The target was TmcE, from Actinomycetes.

Target sequence (residues unprefixed below): MFETLKEVLVDKLEADPEEITPEATVEDAGLDSLSIVELSIILEKDHAIAITDDELLAAPTIGDMARLMEERNAAL

Starting antibody Fv (heavy chain H: and light chain L:, each numbered sequentially): VH: QVKLVQSGAEVKKPGASVKVSCKASGYTISKLAFAWVRQAPGQGLEWIGEIDVEDGETNYAQKFQGRATMTADTSTSTVYMELSSLRSEDTAVYYCARFSEVLHLFHVWGQGTTVTVSS VL: DIQMTQSPSSLSASVGDRVTITCQASQDIGKYLNWYQQKPGKAPKLLIYYASNLNSGVPSRFSGSGSGTDYTFTISSLQPEDIATYYCQQGDSYPLTFGGGTKVEIK

All structures and effects on binding here were computed rather than measured, and they may be mistaken.

## Serine to leucine at H:100

With leucine in place of H:Ser100, in CDR-H3, the candidate ranked about level with the starting design, which remained the baseline. Serine had packed against Leu34 and Glu38 and hydrogen-bonded to the latter. Leucine, lacking a hydroxyl, kept only Leu34. The pose shifted and H:Arg98 traded its salt bridge with Asp32 for one with Glu14, so gains and losses may have cancelled.

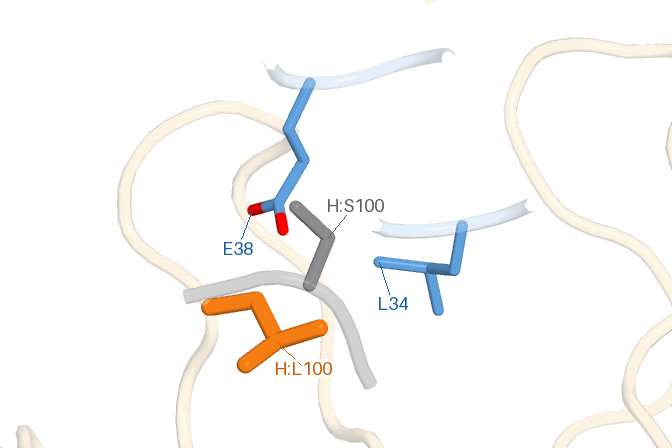
Leucine (orange) in place of H:Ser100 (gray), with the target's Leu34 and Glu38 (blue). Dashes in these pictures mark polar contacts in a single prediction; only those that persist from model to model count as bonds in the text.

## Leucine to tryptophan at H:103

Tryptophan in place of H:Leu103, also in CDR-H3, ranked far lower. Leucine had rested against Ile41, but the candidate could not be placed reliably on the target. The indole was possibly too bulky for this spot.

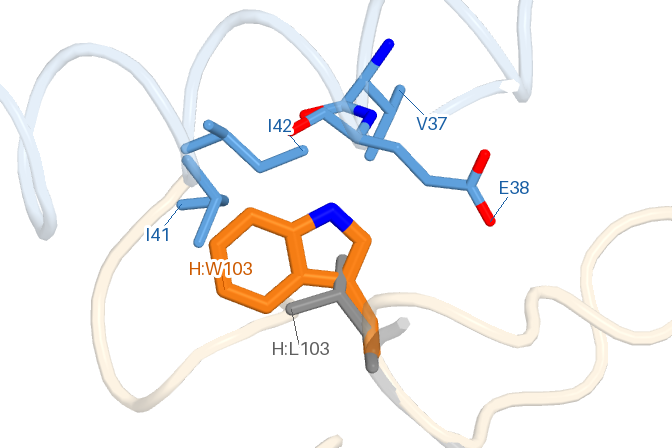
Tryptophan in place of H:Leu103, overlaid on the earlier pose, with Val37, Glu38, Ile41 and Ile42.

## Leucine to valine at H:103

Valine in place of H:Leu103 was expected to enhance affinity and became the baseline. It kept the hydrophobic contact with Ile41. Elsewhere, L:Lys31 gained a salt bridge with Glu44, L:Tyr49 gained a hydrogen bond to Ser40, and L:Tyr32 switched from hydrogen bonding to packing with Lys45. The shorter side chain may have let the light chain settle better against the helix.

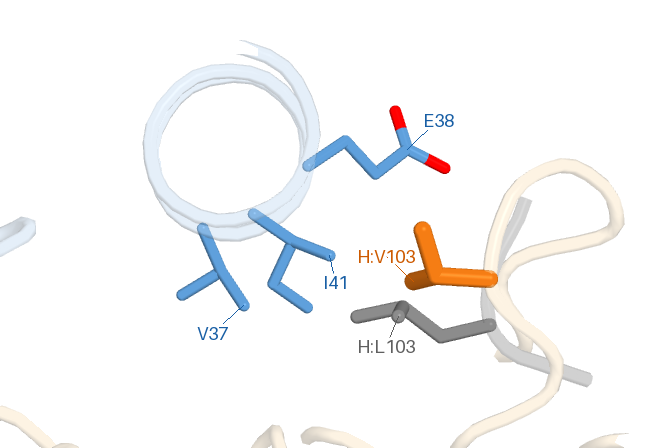
Valine in place of H:Leu103, with Val37, Glu38 and Ile41.

## Tyrosine to serine at L:50

The candidate with serine in place of L:Tyr50, in CDR-L2, ranked lower. The ring had lain across Ile41, Glu44 and Lys45, whereas serine only grazed Ile41 and Lys45. Glu44 also lost its salt bridge with L:Lys31 and its hydrogen bond with L:Asn53. Serine was probably too small to cover this surface.

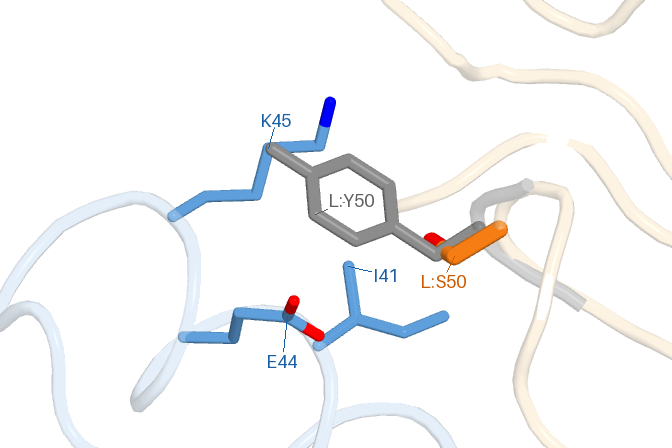
Serine in place of L:Tyr50, with Ile41, Glu44 and Lys45.

## Tyrosine to tryptophan at L:49

A large drop in expected affinity followed from tryptophan in place of the framework residue L:Tyr49. Both rings packed against Val37, Ser40, Ile41 and Asp53, but only tyrosine hydrogen-bonded to Ser40 and to Asp53's side chain and backbone. The L:Lys31 salt bridge disappeared too. Packing alone apparently could not replace a well-placed hydroxyl.

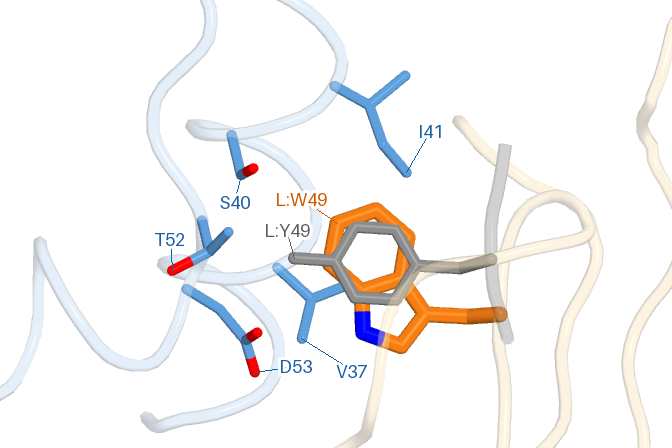
Tryptophan in place of L:Tyr49, with Val37, Ser40, Ile41, Thr52 and Asp53.

## Leucine to tyrosine at L:54

Tyrosine in place of L:Leu54, in CDR-L2, ranked below the baseline. Either residue merely brushed Asp53, so the contacts did not explain the decline.

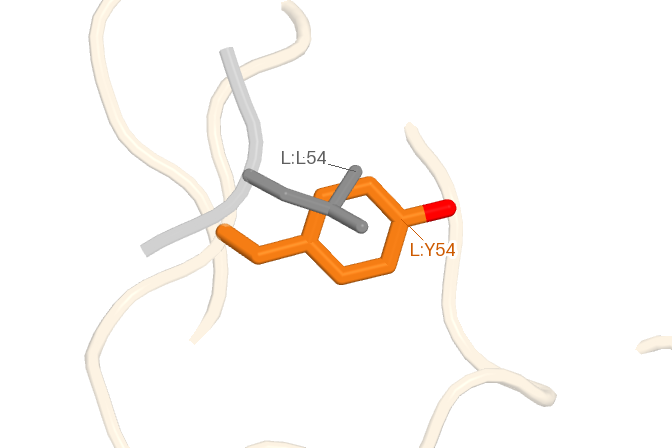
Tyrosine in place of L:Leu54, with no target residue near enough to draw.

## Tyrosine to tryptophan at L:50

Putting tryptophan in place of L:Tyr50 was expected to reduce affinity. The larger ring still covered Ile41, Glu44 and Lys45, but the salt bridge between L:Lys31 and Glu44 broke, as it had with serine. Tyrosine seemed to be the size that allowed both the packing and the neighbouring charge pair.

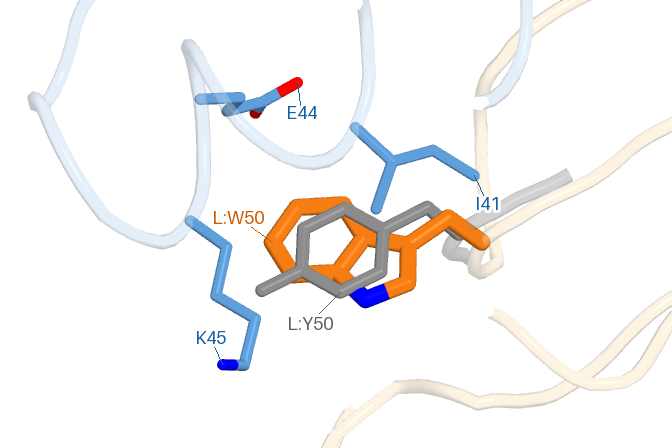
Tryptophan in place of L:Tyr50, with Ile41, Glu44 and Lys45.

## Valine to arginine at H:103

Arginine in place of H:Val103 ranked far lower. Valine's packing against Ile41 gave way to a complex with no dependable pose. Together with tryptophan and leucine, this suggested a tight hydrophobic site, ill suited to a long, charged side chain.

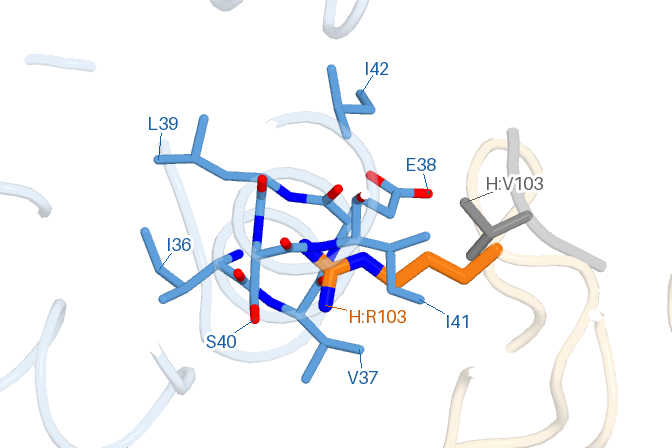
Arginine in place of H:Val103, overlaid on the earlier pose, with the target's Ile36 through Ile42.

## Lysine to arginine at L:31

Arginine in place of L:Lys31, in CDR-L1, left the ranking essentially unchanged, and lysine stayed. Each formed a salt bridge with Glu44, so the positive charge likely mattered more than the group carrying it.

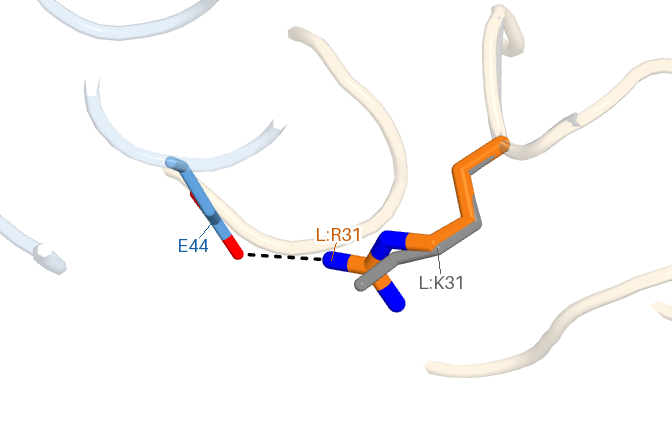
Arginine in place of L:Lys31, with Glu44.

## Arginine to isoleucine at H:98

Expected affinity fell with isoleucine in place of H:Arg98, in CDR-H3. Arginine had paired with Asp32 while packing against Leu34. Isoleucine, shorter and uncharged, lost the salt bridge and hardly reached Leu34. New packing between H:Val102 and Ile42 evidently did not compensate.

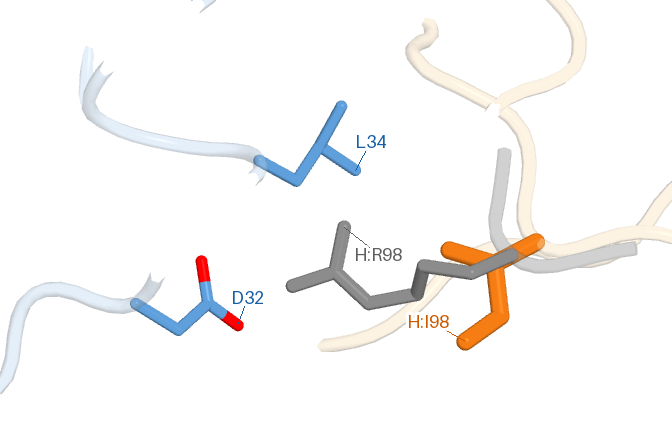
Isoleucine in place of H:Arg98, with Asp32 and Leu34.

## Phenylalanine to leucine at H:99

Leucine in place of H:Phe99 ranked lower. Phenylalanine had only skimmed Leu34, and leucine made no consistent contact with the target. So small a difference explained little, though the ring may have supported the shape of CDR-H3.

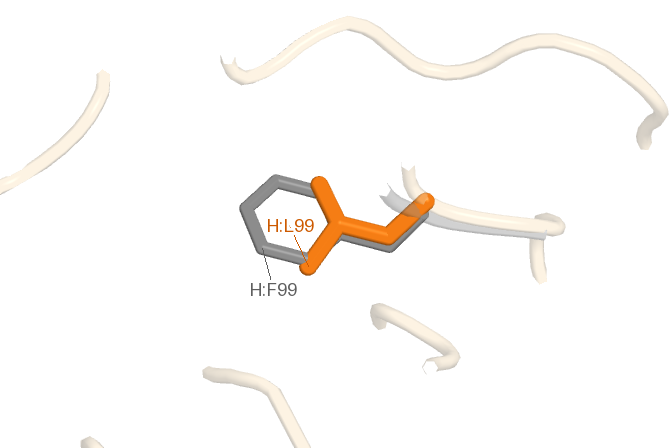
Leucine in place of H:Phe99, with the old binder overlaid on the new pose and no target residue near enough to draw.

## Serine to asparagine at H:100

With asparagine in place of H:Ser100, the ranking hardly moved, and serine was retained. The amide preserved the hydrogen bond to Glu38 but gave up the packing against Leu34 and Glu38, in a different pose. As with leucine, the binder seemed to accommodate the swap by repositioning.

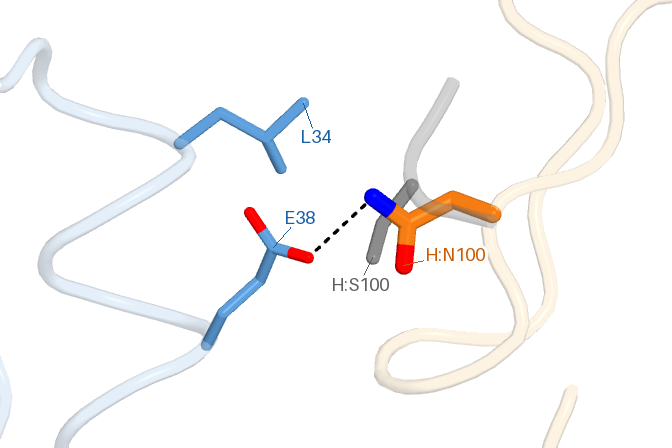
Asparagine in place of H:Ser100, with Leu34 and Glu38.

## Asparagine to leucine at L:55

Leucine in place of L:Asn55, in CDR-L2, ranked far higher and was carried forward as the baseline. Both residues made only glancing contact with Val37 and Asp53, although neighbouring L:Ser56 now packed against Asp54. These contacts did not account for so large a gain. A nonpolar side chain may have suited the space near Val37 or steadied the loop.

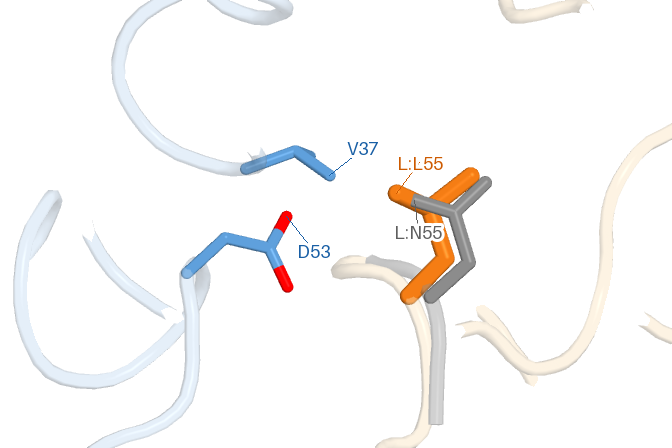
Leucine in place of L:Asn55, with Val37 and Asp53.

## Valine to leucine at H:102

The candidate carrying leucine in place of H:Val102, in CDR-H3, was expected to enhance affinity and took over as the baseline. Valine had packed against Glu38, while leucine also reached Ile42, one helical turn along. The extra length probably buried more hydrophobic surface.

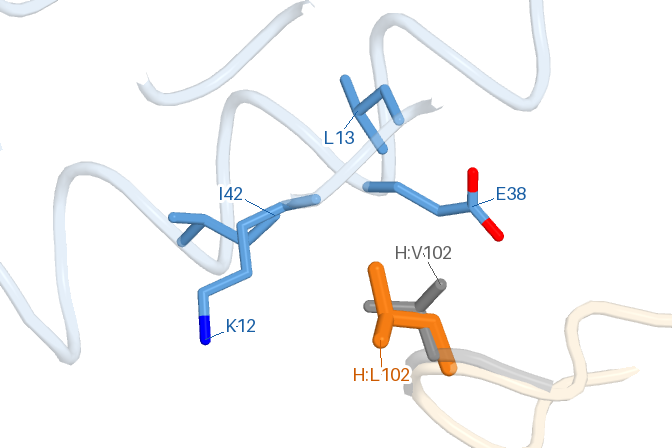
Leucine in place of H:Val102, with Lys12, Leu13, Glu38 and Ile42.

## Serine to proline at L:56

Proline in place of L:Ser56, in CDR-L2, was expected to reduce affinity sharply. Serine had hydrogen-bonded to Asp54 and, through its backbone, to Asp53. Proline packed against both aspartates but, having neither a hydroxyl nor a backbone NH, bonded to neither. That loss was the likely cause.

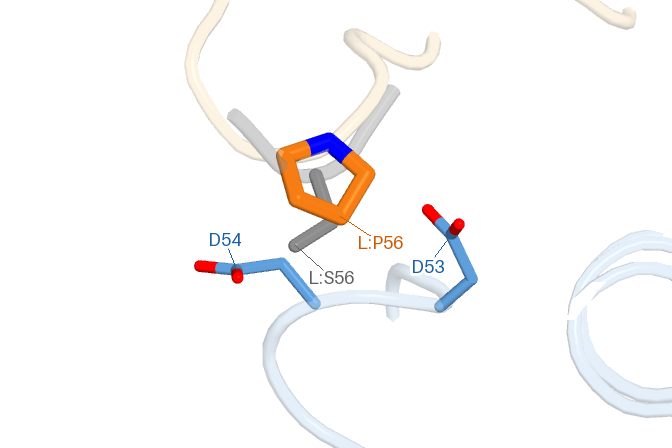
Proline in place of L:Ser56, with Asp53 and Asp54.

## The resulting design

The best design combined valine in place of H:Leu103, leucine in place of L:Asn55 and leucine in place of H:Val102. It ranked far higher than the start, with a confidently predicted interface.

Final sequence: VH: QVKLVQSGAEVKKPGASVKVSCKASGYTISKLAFAWVRQAPGQGLEWIGEIDVEDGETNYAQKFQGRATMTADTSTSTVYMELSSLRSEDTAVYYCARFSELVHLFHVWGQGTTVTVSS VL: DIQMTQSPSSLSASVGDRVTITCQASQDIGKYLNWYQQKPGKAPKLLIYYASNLLSGVPSRFSGSGSGTDYTFTISSLQPEDIATYYCQQGDSYPLTFGGGTKVEIK

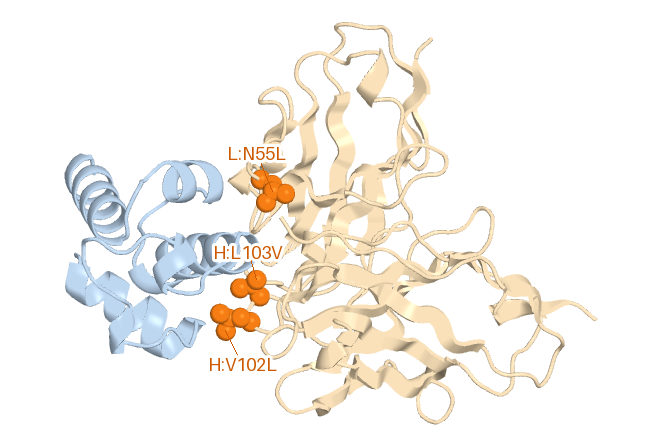
The final complex, with the target pale blue, the binder pale orange and the changed side chains as orange spheres.

## What the predictions favored

Along the target's helix from Leu34 to Lys45, the predictions favored side chains of closely matched size: compact valine at H:103 against Ile41, longer leucine at H:102 reaching Ile42, and tyrosine at L:50 across Ile41, Glu44 and Lys45. Leucine was strongly preferred to asparagine at L:55, for unclear reasons.

The surrounding acidic residues called for positive charges or hydrogen-bond donors: arginine at H:98 for Asp32, lysine or arginine at L:31 for Glu44, tyrosine at L:49 for Asp53 and Ser40, and serine at L:56 for Asp53 and Asp54. H:100 was tolerant, while H:Phe99 and L:Leu54 fared better than their replacements despite little contact.

The swaps to avoid were bulk or charge at H:103, serine or tryptophan at L:50, and those that stripped the polar contacts from H:98, L:49 or L:56.